# Antibody mutations at the surface of guanylate kinase

The target is guanylate kinase from Epsilonproteobacteria: MHNDFNLLILSGPSGAGKSTLTKYLQEKIPKTHFSLSTTTRKPREGEVDGLHYNFVSEEEFKQGIEKGQFLEWAIVHNHYYGTSKIPVEKALKEGKIVIFDIDVQGHEILKKHYPNACSVFISTKNQEILKERLLLRGTDSKETIEKRLINAYKEMQCLESFDYLIINEDLEKSKEIILSIAKTLVHRLKAFNFEKICKAWKNETL

The starting antibody Fv, with heavy chain (HC) and light chain (LC) each numbered sequentially: VH: EVQLVESGGGLVQPGGSLRLSCAASGFTVSLYIMHWVRQAPGKGLEWVASILRLLGVTYYADSVKGRFTISADTSKNTAYLQMNSLRAEDTAVYYCARQKAKYFDYWGQGTLVTVSS VL: DIQMTQSPSSLSASVGDRVTITCRASQRVDGNLYVAWYQQKPGKAPKLLIYSAIFLASGVPSRFSGSRSGTDFTLTISSLQPEDFATYYCQQDSIDYPPTFGQGTKVEIK

Predicted starting complex, target first:
């Protein structure tokens, strides 16, 4: 049995509802692991090491890169962020569904490393809905919102490499769909060894 | 099959105007970010302008702002670069390129623009 | 804007040699810095070799590879072939427009 069948990757533009769907999965599936990012950023007030992020020094992060300890990494706001391999592999050994919330570059890297991971692109119906959600956040200038919309379109053009698309118009319907995907991860035919199944059909005790 | 064919290059005097065309086949121009990239003789590649017609967005390099206009005509499946107030430093081979996601996956063969007295 | 500095500007190599070309981004940027590598032969348009820093484009031989470390990006040709003598460009794409290219690296026959 291939452990990477328990990997669920969520990607899509900011504001598409990925965090809401991720939280819903963690509430509804008893054995989940959300892949916690490792960062060189200092903790903010209220953040707890091991709960919100794994906080490390830049030297530790760079050593982790050299030792191949990250599945993927990027620089965000002048700080490193990455996905540590060891916690993911531990969660897989424990039979947990591992949930990732990463960008399309991280998705490409993870799919290369874990070809049986299931990936879901989360999107709004159109760019106007995404624009409205970004405006409601109130954190970005008009020029910044335009750049984010173009980047969201570039990300949407990566759809061909994904296994599923959820257009998040109706949140309750989207929750139902993502939960169904998560529950069926290990039932995909590729998760089974054809010869082993055939032998079991022939011989009960082998 | 994706193809991009540039045309409209030629010799023009400083201060003159020229319109380049990039005829596309095998895909819908308005759904992709289309770029113009130029290469001066013996020099490297320099990005000039971009258009995503679907969202009505254009961008320009500082060196061409106010002088060049990128556009696209969906009915002809063609992108355009209108070049006004041409200068000698605009002399280059002009390529059009398609961007899919985060990279330029198809390029045309280029059209030469020479700006000289 | 992000400047991409390539090195070396040129190199001479023999068929069968391992060739390494480096491209450095001028700064760290928010989000992933997406880097592509292009091959350009004389009188021809550039051709995509590597996208997202490390992935081979369709139809590109496996002797080409890409890697990254921080703001440093590397194109490697493991065993140079006669058809690989060309100029190579890196190019970045980020949330911050515009895209920018490295100055190019010409690989010549020794």
């Amino acid at each position: 049995m291939h452990n990477d069948f328990n990997l669920l990757i969520l990607s899509g533009p900011s504001g598409a509802g990925k965090s809401t769907l991720t939280k819903y999965l963690q509430e509804k599936i008893p054995k989940t692991h959300f892949s916690l990012s490792t960062t060189t950023r200092k903790p903010r007030e209220g953040e707890v090491d091991g709960l919100h992020y794994n906080f490390v020094s830049e030297e530790e992060f760079k050593q982790g890169i050299e030792k191949g300890q990250f599945l993927e990494w990027a620089i965000v706001h002048n700080h490193y962020y990455g996905t540590s391999k060891i916690p993911v592999e531990k969660a897989l050994k424990e039979g947990k569904i591992v949930i990732f919330d990463i960008d399309v570059q991280g998705h490409e890297i993870l799919k290369k490393h874990y070809p049986n991971a299931c990936s879901v692109f989360i999107s709004t119906k159109n760019q106007e809905i995404l624009k409205e959600r970004l405006l409601l956040r109130g954190t970005d200038s008009k020029e910044t919102i335009e750049k984010r919309l173009i980047n969201a379109y570039k990300e949407m053009q990566c759809l061909e490499s994904f296994d599923y698309l959820i257009i998040n118009e109706d949140l309750e319907k989207s929750k139902e769909i993502i939960l169904s995907i998560a529950k069926t991860l290990v039932h995909r035919l590729k998760a089974f060894n054809f010869e082993k199944i055939c032998k079991a059909w022939k011989n009960e005790t082998l | 099959e994706v193809q991009l064919v540039e045309s409209g290059g030629g010799l023009v005097q400083p201060g003159g105007s020229l319109r380049l065309s990039c005829a596309a086949s095998g895909f819908t121009v308005s759904l992709y970010i289309m770029h113009w990239v130029r290469q001066a003789p013996g020099k490297g590649l320099e990005w000039v302008a971009s258009i995503l017609r679907l969202l009505g967005v254009t961008y320009y390099a500082d060196s061409v702002k106010g002088r060049f206009t990128i556009s696209a005509d969906t009915s002809k499946n063609t992108a355009y670069l209108q070049m006004n107030s041409l200068r000698a430093e605009d002399t280059a081979v002009y390529y059009c390129a398609r961007q899919k996601a985060k990279y330029f996956d198809y390029w045309g063969q280029g059209t030469l623009v020479t700006v000289s007295s | 804007d992000i400047q991409m500095t390539q090195s070396p500007s040129s190199l001479s190599a023999s068929v069968g040699d391992r060739v390494t070309i480096t491209c450095r981004a001028s700064q760290r940027v928010d989000g992933n810095l997406y880097v592509a590598w292009y091959q350009q032969k004389p009188g021809k348009a550039p051709k995509l070799l590597i996208y997202s820093a490390i992935f081979l484009a369709s139809g590109v031989p496996s002797r080409f590879s890409g890697s990254r470390s921080g703001t440093d990006f590397t194109l490697t040709i493991s065993s140079l072939q006669p058809e690989d003598f060309a100029t190579y460009y890196c190019q970045q794409d980020s949330i911050d427009y515009p895209p920018t290219f490295g100055q190019g690296t010409k690989v010549e026959i020794k």

All structures and mutation effects here are computed predictions, and none has been measured.

## HC Ala101Asn and LC Asn32His

For the candidate carrying HC Ala101Asn and LC Asn32His, we'd expect much weaker binding than for the starting antibody, which remains the working design. HC Ala101, in CDR-H3, hydrogen-bonds through its backbone to target Gln157, while LC Asn32, in CDR-L1, only grazes target Trp73, Ala74, Asp103 and Gln105. Both replacements add bulk, but the candidate has no reliable pose to show whether either causes crowding.

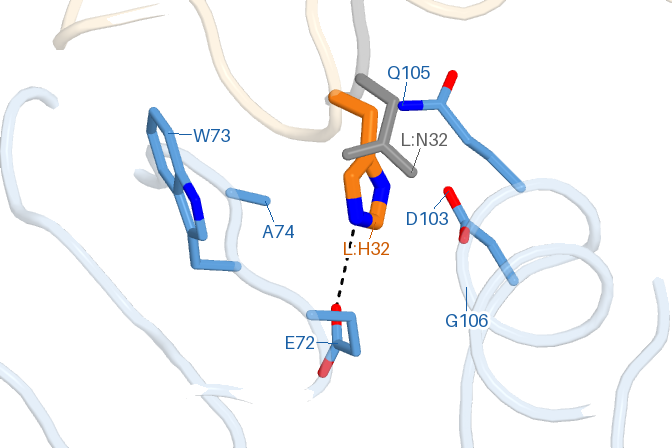
LC Asn32His near target Trp73, Ala74, Asp103 and Gln105, with the old side chain gray, the new one orange and the target's residues blue. In every panel, a dashed line is a polar contact in that particular model; a bond that most other predictions lack is treated as absent in the text.

## HC Ile33Gln

Predicted binding by the HC Ile33Gln candidate falls far behind that of the working design. The CDR-H1 isoleucine rests against target Lys154, whose long hydrocarbon stem offers a nonpolar surface. Glutamine yields no dependable complex, perhaps because its amide is costly to shield from water there.

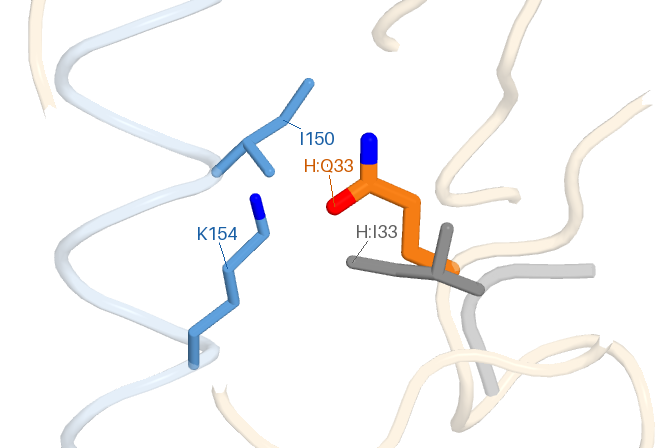
HC Ile33Gln beside target Ile150 and Lys154.

## HC Gln99Glu and HC Ala101Arg

HC Gln99Glu with HC Ala101Arg likely makes the antibody a looser binder than the working design. In CDR-H3, a faint contact with target Lys154 and Gln157 gives way to a salt bridge between HC Glu99 and Lys154. HC Arg101 lies against target Gln157 and Cys158, but the backbone hydrogen bond to Gln157 is gone. That loss, or the cost of burying new charges, may outweigh the salt bridge.

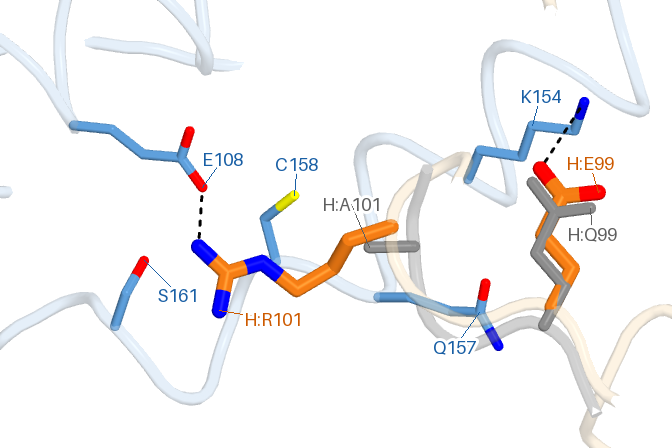
HC Ala101Arg and HC Gln99Glu with target Lys154, Gln157 and Cys158.

## HC Leu52Arg

With HC Leu52Arg, we'd expect binding to be far weaker than the working design's. This CDR-H2 leucine packs against the ring of target Tyr153. The model cannot place the candidate with confidence, and a long, charged side chain is plausibly a poor substitute at a close nonpolar contact.

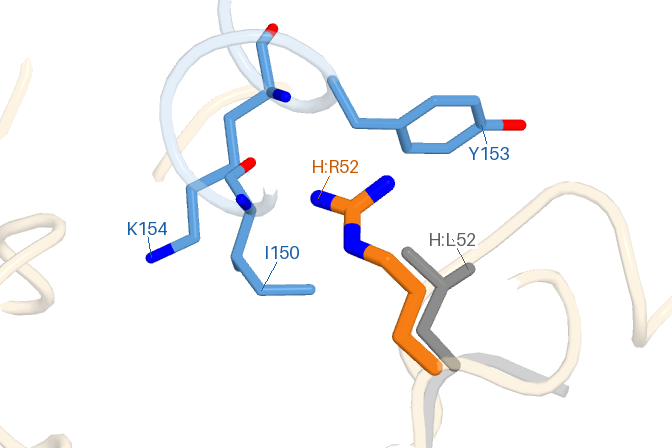
HC Leu52Arg, laid onto the working design's pose, near target Ile150, Tyr153 and Lys154.

## LC Asp30Lys

Modelled binding by the LC Asp30Lys candidate trails the working design's by a wide margin. The CDR-L1 aspartate sits against target His77, a loop residue, and hydrogen-bonds to its backbone and side chain. Lysine replaces a short acceptor with a long, positive donor, which may explain why no convincing pose emerges.

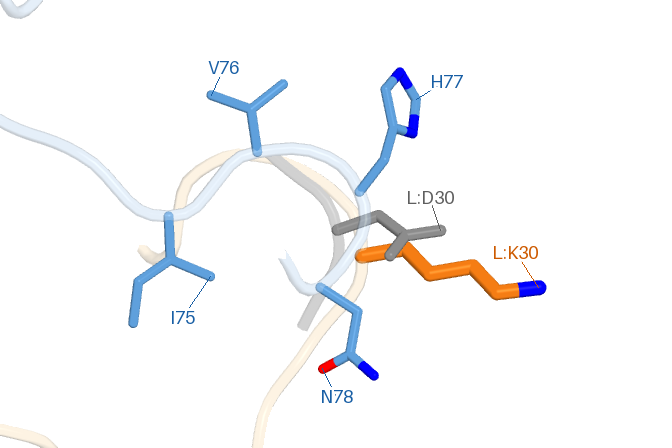
LC Asp30Lys beside target Ile75, Val76, His77 and Asn78.

## LC Asn32Gly

LC Asn32Gly is predicted to leave binding neither tighter nor looser, and the working design stands. Glycine merely brushes target Ile75, replacing the asparagine's equally marginal contacts. Elsewhere, LC Ile95 gains packing on target Arg148, and LC Arg68 loses its hydrogen bond to the backbone of target Trp73. The asparagine side chain appears to contribute little.

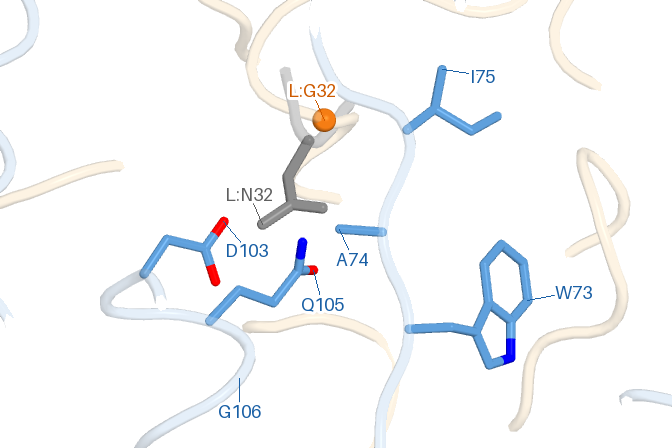
LC Asn32Gly near target Trp73, Ala74, Ile75 and Gln105.

## HC Leu52Ile and LC Ser94Phe

For the candidate combining HC Leu52Ile and LC Ser94Phe, we'd expect weaker binding than the working design's. Isoleucine keeps the nonpolar character that HC Leu52 presents to target Tyr153, but branches nearer the backbone. In CDR-L3, a large ring replaces a serine that scarcely reaches target Lys154. The pose is uncertain, and either change of shape could be responsible.

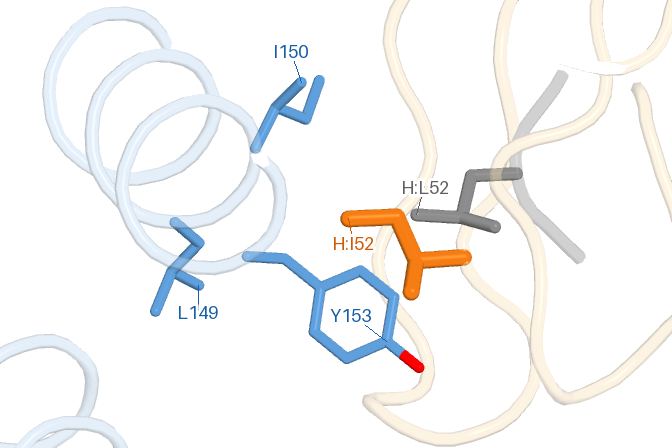
HC Leu52Ile beside target Leu149, Ile150 and Tyr153.

## LC Phe55Tyr

Predicted binding by the LC Phe55Tyr candidate drops well below that of the working design. The CDR-L2 phenylalanine lies across Glu108, Ile109 and Lys112 on a target helix. Tyrosine adds only a hydroxyl, yet no trustworthy complex results. The ring may fit too closely to leave room or a partner for that group.

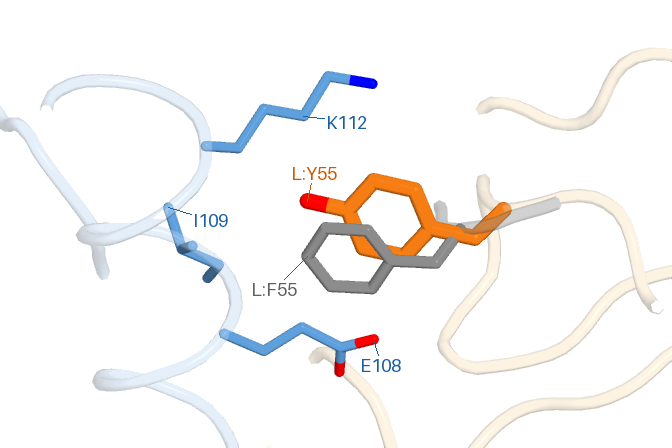
LC Phe55Tyr against target Glu108, Ile109 and Lys112.

## HC Leu55Trp and LC Tyr34Arg

HC Leu55Trp with LC Tyr34Arg likely makes the antibody a tighter binder, and this candidate becomes the working design. In CDR-H2, the leucine packed only on target Gln127, whereas tryptophan spreads over a largely nonpolar patch of Leu130, Leu149, Tyr153 and Met156. In CDR-L1, the tyrosine packed on target Val104 and Gln105 and hydrogen-bonded to the latter's backbone; arginine instead forms a salt bridge with target Glu155.

HC Ile33 and HC Val57 also gain packing, while HC Lys102 leaves target Asn151 and Lys154, and HC Leu31 loses its backbone hydrogen bond to target Gln157. Broader nonpolar burial and the new charge pair could both help, but their shares cannot be separated.

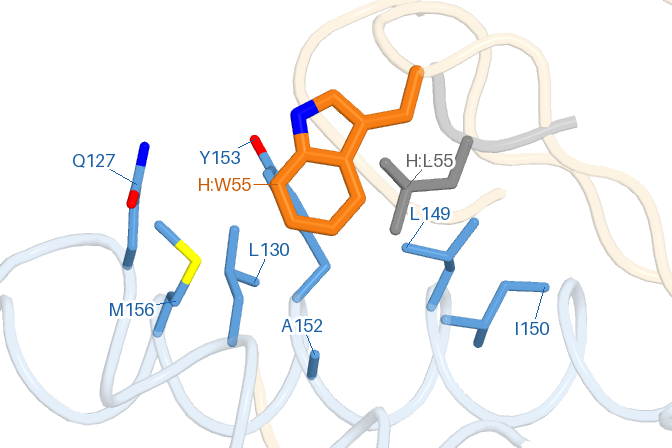
HC Leu55Trp among target Gln127, Leu130, Leu149, Tyr153 and Met156.

## HC Ala101Glu and LC Asp93Trp

With HC Ala101Glu and LC Asp93Trp, we'd expect binding much weaker than the new working design's. Glutamate brings bulk and charge to the spot where HC Ala101 nestles against target Gln157. Tryptophan removes the acid through which CDR-L3 forms a salt bridge with target Lys154. Either could account for the lack of a reliable pose.

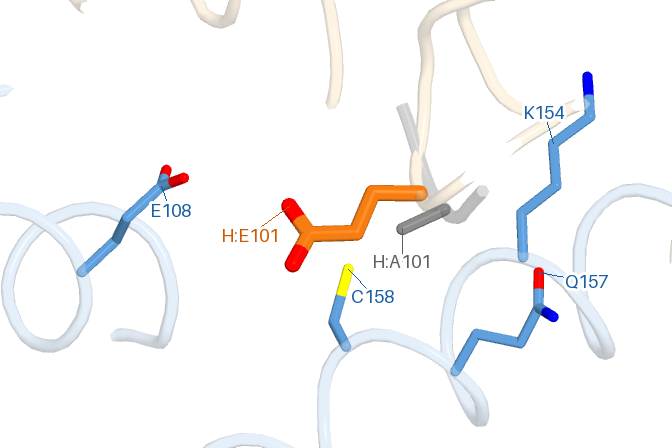
HC Ala101Glu, laid onto the working design's pose, near target Lys154, Gln157 and Cys158.

## LC Asp96Tyr

Computed binding by the LC Asp96Tyr candidate lags far behind the working design's. The CDR-L3 aspartate hydrogen-bonds through its backbone to target Lys147, whereas tyrosine makes only a glancing contact with target Asn151. More distant contacts also disappear, including HC Lys102 with target Cys158 and LC Arg68 with the backbone of target Trp73. The larger, uncharged residue may disturb how the whole antibody sits.

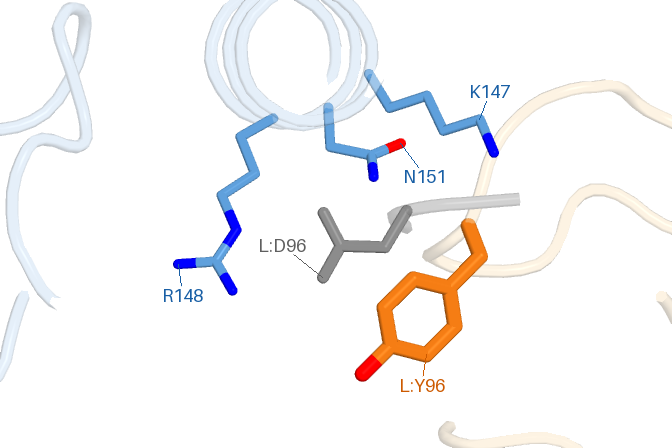
LC Asp96Tyr near target Lys147, Arg148 and Asn151.

## HC Leu54Tyr and LC Tyr51Trp

HC Leu54Tyr with LC Tyr51Trp likely makes the antibody a much looser binder than the working design. HC Leu54, in CDR-H2, packs on target Tyr153, and LC Tyr51, in the framework, hydrogen-bonds to target Lys112. Both positions grow, and the second loses its hydroxyl. With no credible pose, the cause stays unresolved.

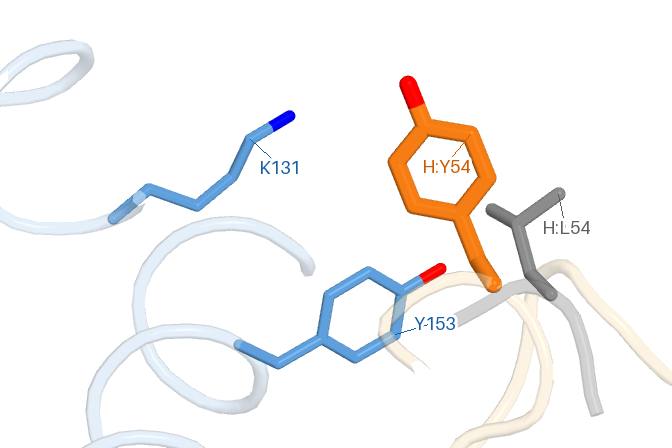
HC Leu54Tyr beside target Lys131 and Tyr153.

## HC Thr58Val and LC Asn32Val

For the HC Thr58Val and LC Asn32Val candidate, we'd expect far weaker binding than the working design's. HC Thr58, in CDR-H2, hardly reaches target Glu146 and Ile150, while LC Asn32 now rests on target Ile75. The candidate has no dependable pose, and these modest contacts do not explain so large a decline.

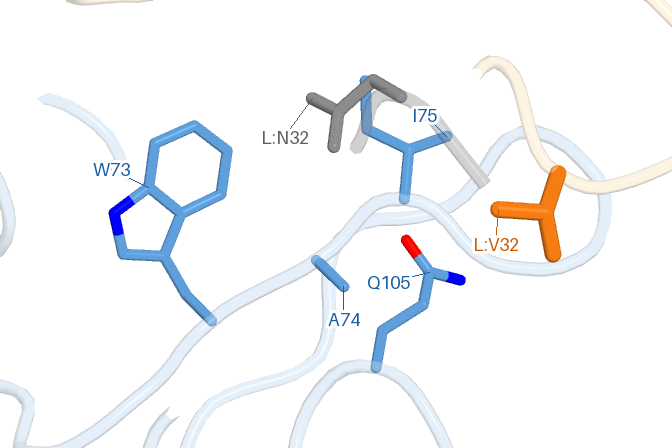
LC Asn32Val, laid onto the working design's pose, near target Trp73, Ala74, Ile75 and Gln105.

## HC Val57Gly and LC Phe55Leu

Predicted binding with HC Val57Gly and LC Phe55Leu falls far short of the working design's, and the pose is unresolved. Glycine removes the CDR-H2 side chain that covers target Glu146, Leu149 and Ile150. Leucine gives up the flat ring lying on target Glu108, Ile109 and Lys112. Lost packing at either site is a plausible cause.

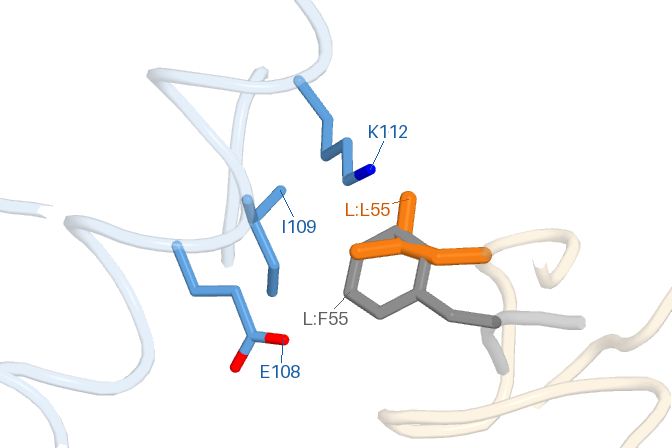
LC Phe55Leu against target Glu108, Ile109 and Lys112.

## HC Leu52Ile and HC Trp55Leu

HC Leu52Ile with HC Trp55Leu likely leaves the antibody binding much more loosely than the working design. The pair reshapes one contact with target Tyr153 and removes the ring spanning Leu130, Leu149, Tyr153 and Met156. No convincing complex forms in the model. The result fits a preference for an aromatic residue at HC 55, although HC Leu52Ile also appeared in an earlier candidate predicted to bind more weakly.

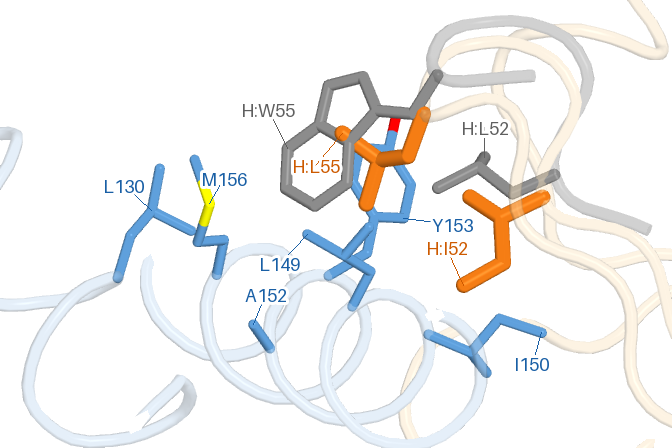
HC Trp55Leu and HC Leu52Ile, laid onto the working design's pose, near target Leu130, Leu149, Tyr153 and Met156.

## HC Lys102Phe

With HC Lys102Phe, we'd expect binding stronger than the working design's, so the mutation is carried forward. The CDR-H3 lysine formed a salt bridge with target Glu108 and touched Cys158. Phenylalanine instead settles against target Val104, Lys154 and Glu155, bridging two helices. Despite their charged tips, the last two offer hydrocarbon stems, and covering these along with the valine seems worth more than the salt bridge. HC Leu31 also regains its backbone hydrogen bond to target Gln157, and HC Trp55 shifts from target Met156 toward Gln127 and Ile150.

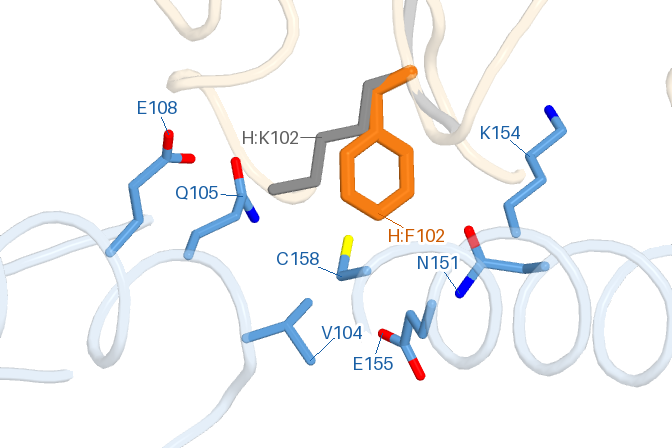
HC Lys102Phe among target Val104, Glu108, Lys154, Glu155 and Cys158.

## HC Trp55Phe and LC Gly31Thr

Predicted binding with HC Trp55Phe and LC Gly31Thr surpasses that of the working design, which this candidate replaces. The smaller ring keeps target Leu149 and Tyr153 while releasing Gln127 and Ile150. In CDR-L1, threonine preserves the glycine's backbone hydrogen bond to the backbone of target Ile75, a strand residue, and adds a hydrogen bond to target Gln105.

A backbone hydrogen bond to Gln105 also passes from LC Arg34 to LC Leu33, and LC Ile54 gains packing on target Ile109. Closer light-chain contact may explain the gain, but neither mutation is tested alone.

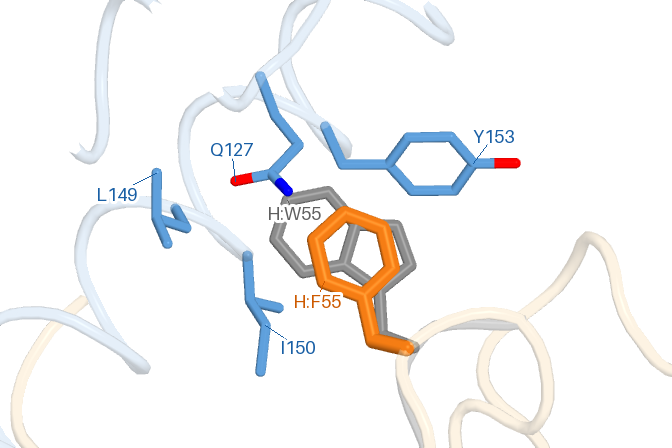
HC Trp55Phe beside target Gln127, Leu149, Ile150 and Tyr153.

## What the target wants from a binder

The best design overall carries HC Leu55Phe, HC Lys102Phe, LC Gly31Thr and LC Tyr34Arg. Its interface is confidently modelled, and its predicted binding is far stronger than the starting antibody's.

Its sequence is: VH: EVQLVESGGGLVQPGGSLRLSCAASGFTVSLYIMHWVRQAPGKGLEWVASILRLFGVTYYADSVKGRFTISADTSKNTAYLQMNSLRAEDTAVYYCARQKAFYFDYWGQGTLVTVSS VL: DIQMTQSPSSLSASVGDRVTITCRASQRVDTNLRVAWYQQKPGKAPKLLIYSAIFLASGVPSRFSGSRSGTDFTLTISSLQPEDFATYYCQQDSIDYPPTFGQGTKVEIK

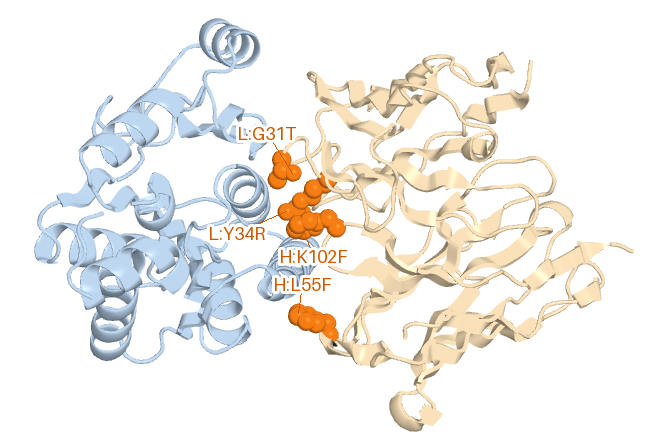
The final complex, with the target pale blue, the antibody pale orange and side chains that differ from the start as orange spheres.

The predictions favor nonpolar cover for the target helix bearing Leu149, Ile150, Tyr153 and Lys154. HC Ile33, Leu52, Leu54 and Val57 provide aliphatic packing, joined by an aromatic ring at HC 55. Phenylalanine suits HC 102, between target Val104 and the stems of Lys154 and Glu155, and LC 55, over target Glu108, Ile109 and Lys112.

Around this packing, the favored design matches polar partners. LC Arg34 pairs with target Glu155, LC Asp93 with Lys154, HC Lys100 with Glu160 and LC Arg28 with Glu58. Backbone hydrogen bonds link HC Leu31 and Ala101 to target Gln157, and LC Thr31 to target Ile75, with that threonine also reaching Gln105.

The clearest things to avoid, each predicted to be very costly alone, are glutamine at HC 33, arginine at HC 52, tyrosine at LC 55, and trading the aspartates at LC 30 and LC 96 for lysine and tyrosine, respectively. Enlarging HC Ala101 also looks unfavorable, though it is only tried alongside other mutations. On this surface, the predictions reward well-fitted rings and preserved backbone hydrogen bonds, while a new salt bridge is no guarantee of a gain.